Fitting a helical minibinder to a DUF1871 family protein

An acidic surface interrupted by greasy side chains poses an awkward chemical problem: a binder must cover the nonpolar parts without stripping water from charged groups and leaving them unpartnered. The target here, a DUF1871 family protein from Acidobacteriota, offers such a surface, built from both helices and loops.

Target sequence: MMDKGESRQIRVQIRHVLLDVWDPIGVKDVPNAQDEYDSYIGRVYELLMGNSPDRELAEYLFAVVRDDMGLDGAKISDMNATVKALREIQIIPVDSN

Starting binder, 70 residues: DEEEEEEEEEERFERIAEILLEKWREYRREIRERPLDPEEKEILKILLFLLVQLARFFLAIRERFRRLRQ

Co-folded model of the target and the binder:
Amino acid sequence: MMDKGESRQIRVQIRHVLLDVWDPIGVKDVPNAQDEYDSYIGRVYELLMGNSPDRELAEYLFAVVRDDMGLDGAKISDMNATVKALREIQIIPVDSN
Amino acid sequence: DEEEEEEEEEERFERIAEILLEKWREYRREIRERPLDPEEKEILKILLFLLVQLARFFLAIRERFRRLRQ
Repeated sequence: MMDKGESRQIRVQIRHVLLDVWDPIGVKDVPNAQDEYDSYIGRVYELLMGNSPDRELAEYLFAVVRDDMGLDGAKISDMNATVKALREIQIIPVDSN
Repeated sequence: DEEEEEEEEEERFERIAEILLEKWREYRREIRERPLDPEEKEILKILLFLLVQLARFFLAIRERFRRLRQ
């Protein structure tokens, strides 16, 4: 079972990927909007930790863009770069052993 | 001077985008939480699209002024 510090580190990395790679609105450099995508972190975390296929993760991100954000010009293939970045997230130990 | 004017425009466009995003969040919340008939949902979805696109537009302009200060 993953401990609390490891879970938090993964969620912080998810936040950074969603801001730096995904960022469908363009808020990554807006100081007051750095939490804009935080409500999606939990589901992304569940999909990553459950070893869901890349397509399921891409479908979730696409559905958020289309349905939650109202951006109807997106394609599911636009999510591939974000999915690749999410799969590269590594567990960082809480203390420096 | 020119750098000071560019910083003022950057801040203005950021502020405009933040106002648009706040209204966009409000409409998104209404679509989720209120029992809306199909016509109301369609109208709010159009407004949602227009607000987020306008916010993205002002954020793009803001980035242009931010780069000019580099």

The binder's first helix (positions 14 to 32 at the interface) faces target Ile25, Val30, Glu36 and Asp68. Its second (49 to 66) runs past target Leu71, Ile25 and Asp29. Every structure and outcome here comes from prediction, and none from measurement. Each mutant is compared with the baseline, the best design so far.

Relative to the baseline, R56K is predicted to bind better. Like the arginine it replaces, Lys56 on the second helix hydrogen-bonds to the backbone of target Pro24 and packs against Ile25 and Leu71. Elsewhere, binder Glu18, Trp24 and Phe49 gain contacts with target Asn32, Asp68 and Met69, respectively. Lysine's smaller tip may let the helices settle more snugly, and the edit is kept.

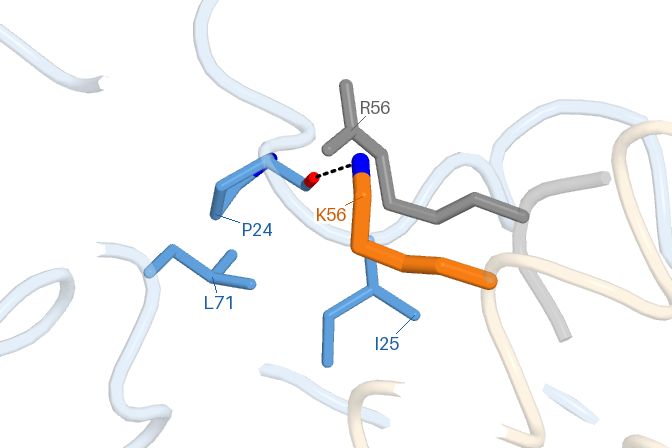
R56K beside target Pro24, Ile25 and Leu71, with the old side chain gray, the new one orange and target residues blue. These views use one predicted model apiece and draw its polar contacts as dashes; the text counts only contacts that most of the models share.

Should R28L+K45H+L48M+L59F be adopted, the target is expected to be held far more weakly. No reliable pose emerges. In the baseline, binder Arg28 hydrogen-bonds to target Ser39 and Tyr40 and rests against Asp68, while binder Leu59 packs on target Ile25; Lys45 and Leu48 only graze the target. Leucine cannot supply Arg28's hydrogen bonds, but the other edits may share the blame.

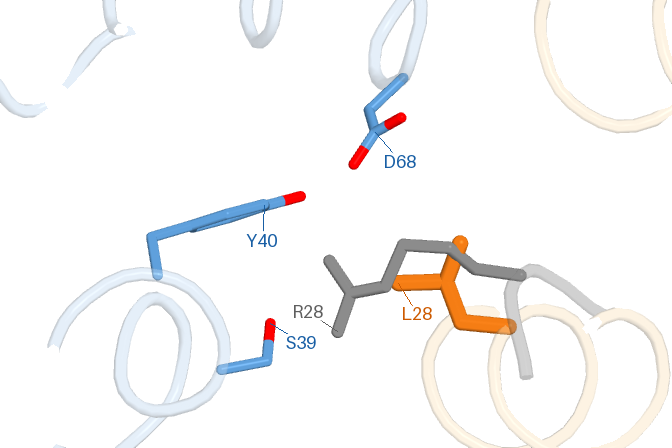
R28L laid onto the baseline's pose, near target Ser39, Tyr40 and Asp68.

With Q53R applied, predicted binding is about maintained. Arginine on the second helix keeps the glutamine's hydrogen bond to the backbone of target Gly70 and adds a salt bridge to Asp72, while binder Arg28 gains one to target Asp68. Exposed ion pairs compete with water, which may explain the lack of benefit. Gln53 stays.

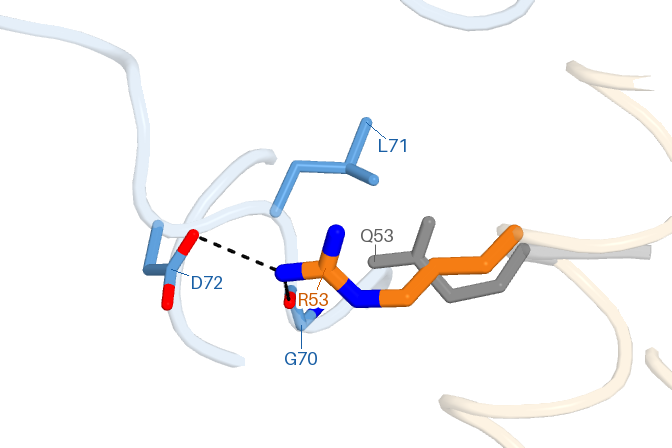
Q53R with target Gly70, Leu71 and Asp72.

Per the model, binding after E2I moves neither up nor down. Position 2, at the start of the first helix, makes no lasting target contact as glutamate or isoleucine, and the baseline stands.

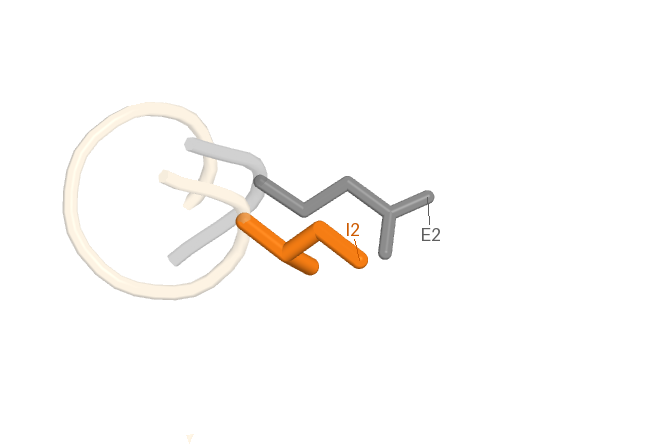
E2I, with no target residue close enough to draw.

Against the target, R28Q+K56V is predicted to perform far worse than the baseline. It cannot be placed with confidence. Glutamine lacks the charge and reach that binder Arg28 brings to target Ser39, Tyr40 and Asp68, and valine cannot make Lys56's hydrogen bond to target Pro24. Either loss could be responsible.

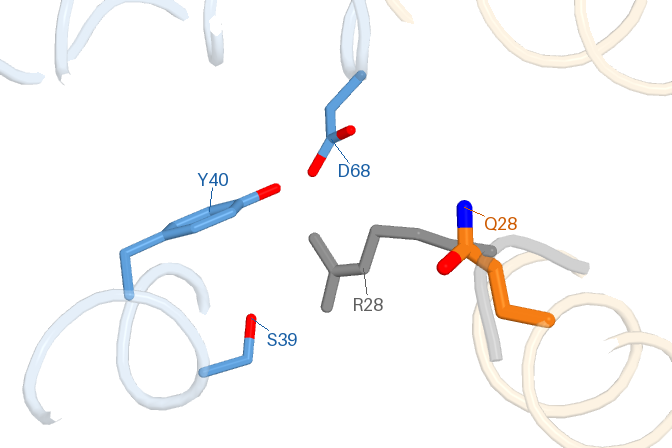
R28Q laid onto the baseline's pose, near target Ser39, Tyr40 and Asp68.

The binder bearing L59W+R62K engages the target far less tightly in the prediction. Its pose is uncertain. On the baseline's second helix, Leu59 lies against target Ile25 and Arg62 hydrogen-bonds to the backbone of target Asp29. Tryptophan may crowd this loop, whereas lysine at least keeps the charge, but neither edit is tested alone.

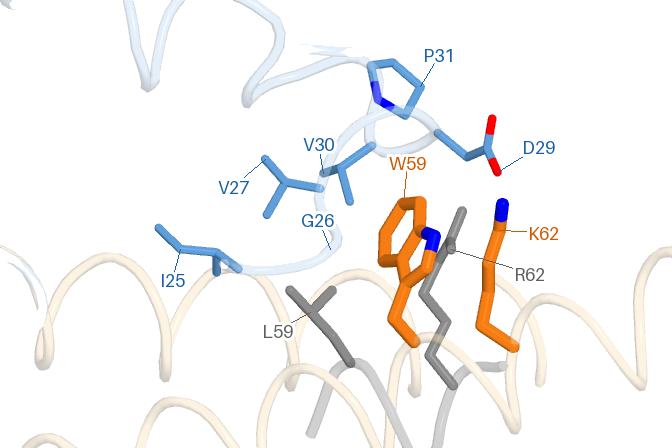
L59W+R62K against the target loop, including Ile25, Asp29 and Val30.

Compared with the baseline, E18D+R28Q is computed to bind far worse. Again the binder finds no clear placement. Aspartate shortens the first-helix side chain that lies against target Val30 and Asn32, and glutamine removes Arg28's charge beside target Asp68. Suspicion of Arg28's loss grows, though it falls short of proof.

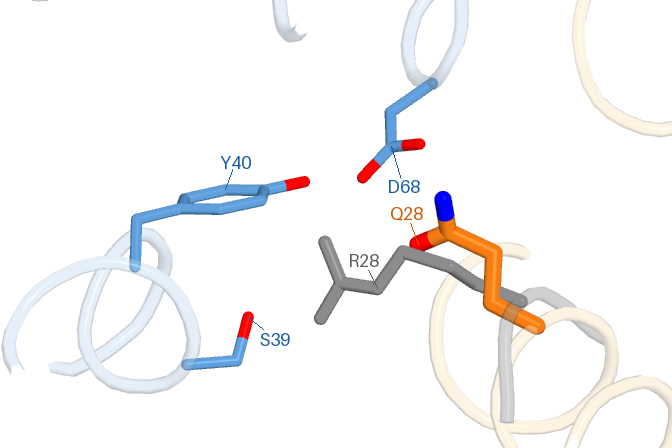
R28Q overlaid on the baseline's pose, with target Ser39, Tyr40 and Asp68.

Should K45L be adopted, the predicted hold on the target is weaker. The pose becomes unreliable, although Lys45 on the second helix only brushes target Asp67. So light a contact hardly explains the result; perhaps the positive charge attracts the acidic patch from a distance.

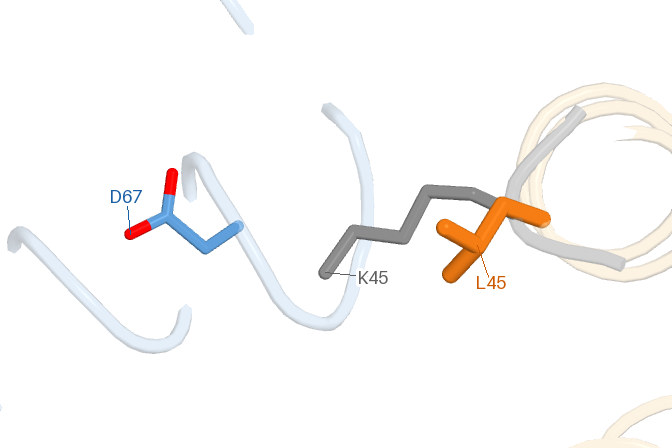
K45L near target Asp67.

With L21M+R25Q+R28L+F49I applied, predicted binding is greatly reduced. No trustworthy complex forms. In the baseline, binder Leu21 packs on target Ile25 and Glu36, binder Arg25 forms a salt bridge with that glutamate, and binder Phe49 covers target Asp67 through Gly70. Removing both Arg25 and Arg28 plausibly leaves acidic groups unpartnered, but the simultaneous packing changes prevent a firm attribution.

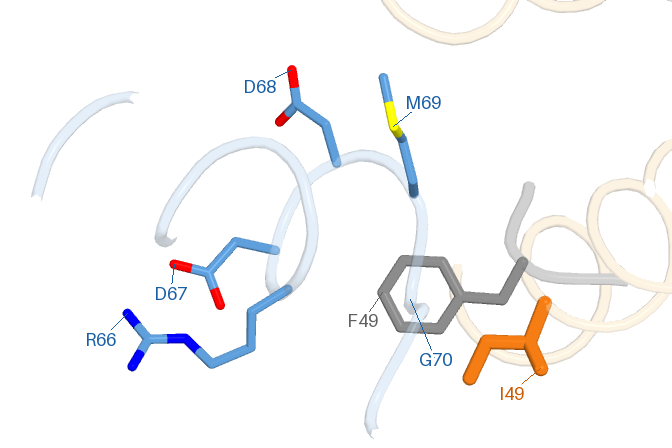
F49I laid onto the baseline's pose, beside target Arg66 through Gly70.

Per the model, binding after R32Y moves downward. Arg32 on the first helix forms a salt bridge with target Asp68, and the tyrosine mutant has no dependable pose. Tyrosine can donate a hydrogen bond but carries no positive charge, so this isolated edit suggests that the charge matters.

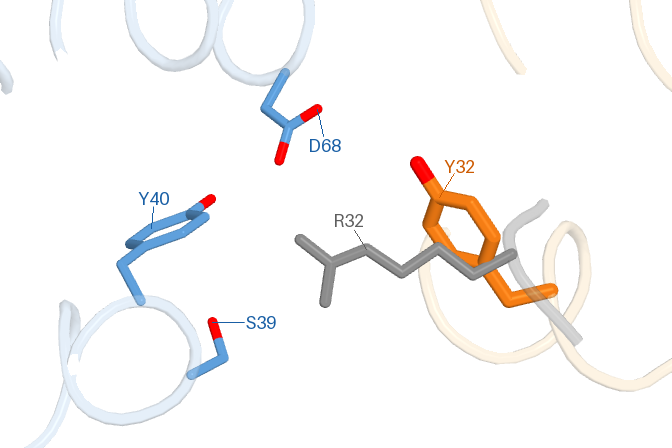
R32Y near target Ser39, Tyr40 and Asp68.

Against the target, F49H is predicted to outperform the baseline. Binder Phe49 merely packs along target Asp67 through Gly70, whereas histidine hydrogen-bonds to the Gly70 backbone. Binder Trp24 shifts its backbone hydrogen bond from target Asp68 to Met69, and binder Leu21 and Val52 lose some packing. A smaller, polar ring seems to suit this stretch of exposed backbone, and His49 is carried forward.

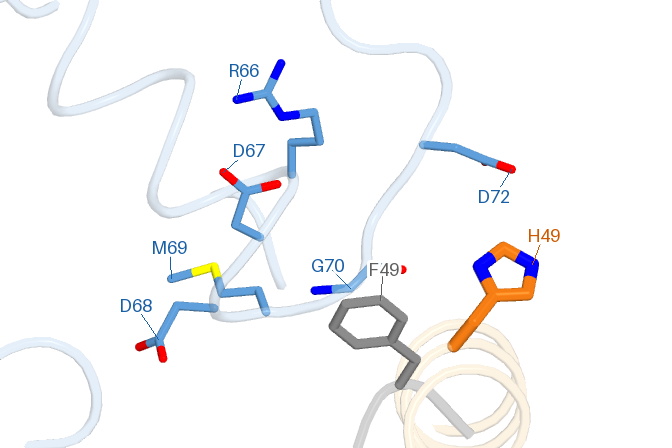
F49H beside target Arg66 through Gly70 and Asp72.

The binder bearing E14V+K56H is expected to engage the target far less tightly than the baseline does. Its placement is unresolved. Binder Glu14 had rested on target Val30, and Lys56 had reached across target Ile25 and Leu71 to the Pro24 backbone. A short, rigid histidine may fail to span that distance as lysine and arginine do, though the valine could also contribute.

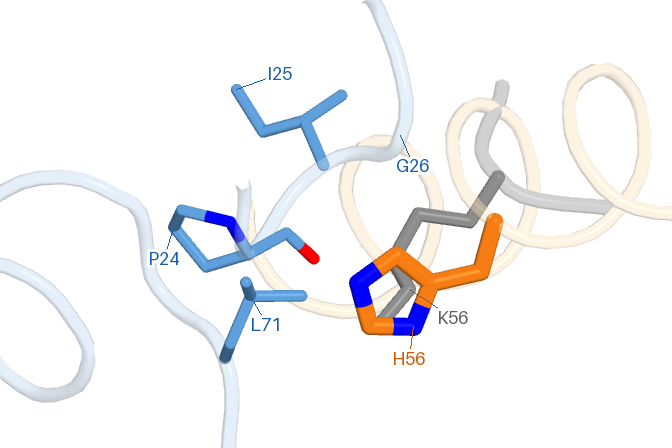
K56H laid onto the baseline's pose, near target Pro24, Ile25, Gly26 and Leu71.

Relative to the baseline, L48F+V52A+L59Y+R66K is predicted to bind far worse. No convincing pose remains. These second-helix edits enlarge Leu48 at the fringe of target Asp68 and Met69, shrink Val52 over target Ile25 and Leu71, enlarge Leu59 beside Ile25, and alter Arg66, which pairs with target Asp29. A cavity, crowding or both could be at work.

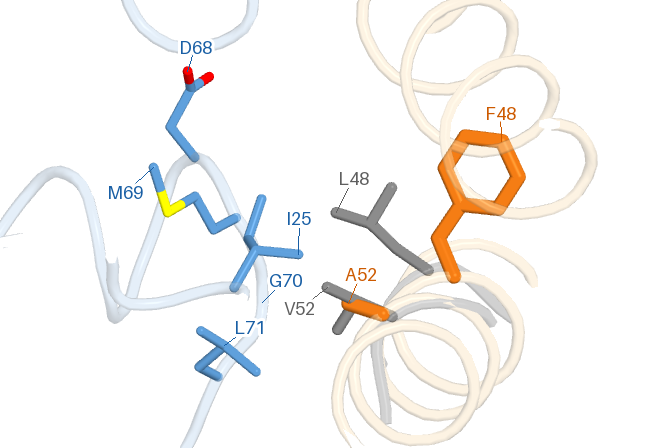
V52A and L48F laid onto the baseline's pose, near target Ile25, Asp68, Met69, Gly70 and Leu71.

Should V52T be adopted, the target is predicted to be held far more weakly. The model can no longer place the binder reliably. Threonine has nearly valine's shape but swaps a methyl for a hydroxyl, just where binder Val52 meets target Ile25 and Leu71. The likely cost is burying a polar group against side chains that cannot hydrogen-bond to it.

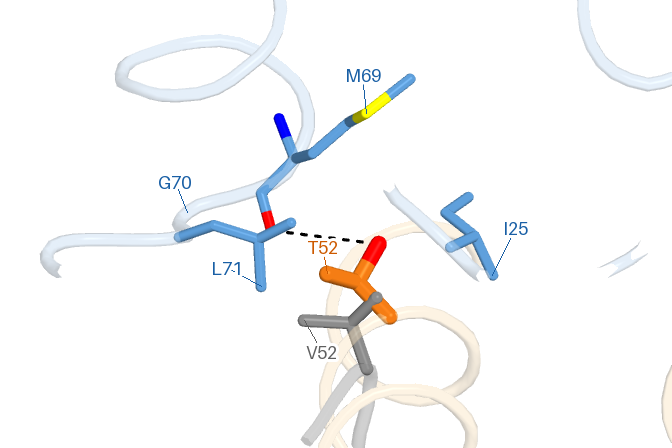
V52T among target Ile25, Met69, Gly70 and Leu71.

With A60Q applied, computed binding is essentially maintained. Neither alanine nor glutamine at this second-helix position touches the target consistently, and the baseline is unchanged.

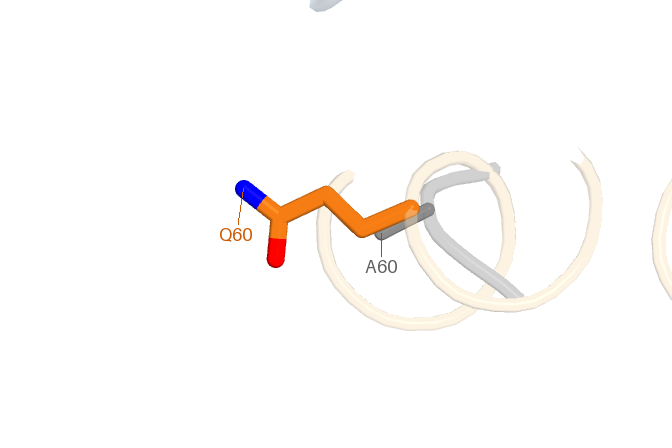
A60Q, with no target residue near enough to show.

Per the model, binding after W24R+R62K moves upward. Binder Trp24 had packed on target Ile25 and Met69 and hydrogen-bonded to the latter's backbone. Arg24 instead forms salt bridges with target Glu36 and Asp68 and a hydrogen bond to Tyr40. Binder Arg28 gives up Tyr40 and its packing on Asp68 while bonding to Ser39, and binder His49 gains a hydrogen bond to the backbone of target Asp67. Lys62 loses the arginine's hydrogen bond and only skims target Asp29 and Val30. A cation between acids is the more plausible source of the gain, although it is not isolated. Both edits are kept.

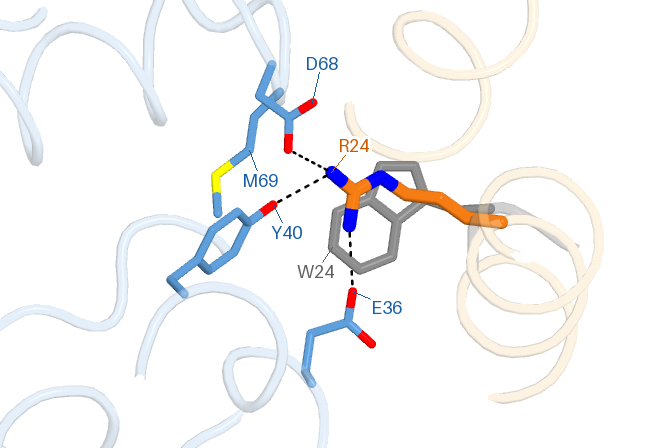
W24R with the old binder laid onto the new pose, near target Glu36, Tyr40, Asp68 and Met69.

Against the target, E6L+K41R+A60Q+K62R is predicted to perform better than the baseline. Binder positions 6, 41 and 60 make no sustained target contact before or after, and A60Q alone was neutral earlier. Restored Arg62 turns a glancing contact into a salt bridge with target Asp29, probably helped by its longer reach. That is the most direct explanation, but indirect effects of the other edits remain possible. All are carried forward.

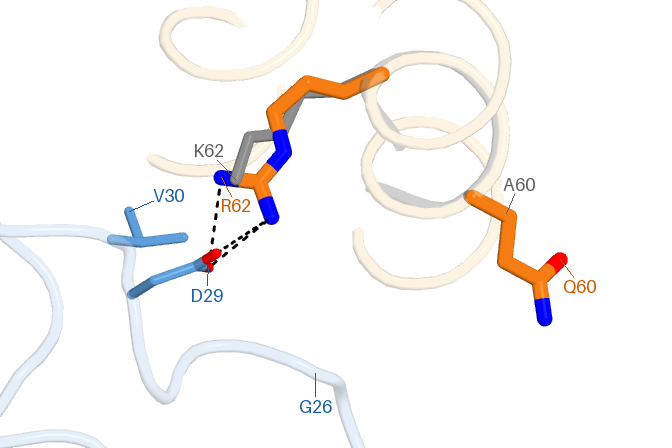
K62R and A60Q, with target Gly26, Asp29 and Val30.

This last mutant is the best design overall, predicted to bind far better than the start and with a confidently modelled interface. Its net edits are E6L+W24R+K41R+F49H+R56K+A60Q.

Final binder: DEEEELEEEEERFERIAEILLEKRREYRREIRERPLDPEEREILKILLHLLVQLAKFFLQIRERFRRLRQ

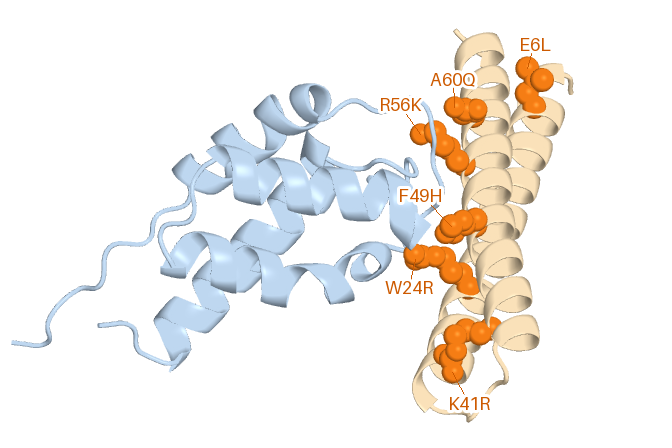
The final complex, with the target pale blue, the binder pale orange and side chains that differ from the start as orange spheres.

The predictions favor a nonpolar center flanked by positive charge. Binder Leu21, Val52 and Leu59 cover target Ile25, with Val52 also meeting Met69 and Leu71. Position 52 gives the clearest lesson: keep it hydrophobic, since even one hydroxyl is costly. Aromatic residues at 59 appear only in poorly performing combinations, so leucine is the safer choice.

Around that center, the models favor arginines at binder positions 24, 25 and 28 facing target Asp35, Glu36 and Asp68, and at 62 and 66 facing target Asp29. Binder Arg32 and Lys45 are worth retaining too, although neither is among the final contacts. The target's exposed backbone suits hydrogen-bond donors: binder His49 for Asp67, Gln53 for Gly70, and Lys56, preferred over arginine, for Pro24. Avoid removing cations near the acidic patch, and do not assume that an extra salt bridge at the rim, or a lone edit away from the interface, will improve predicted binding.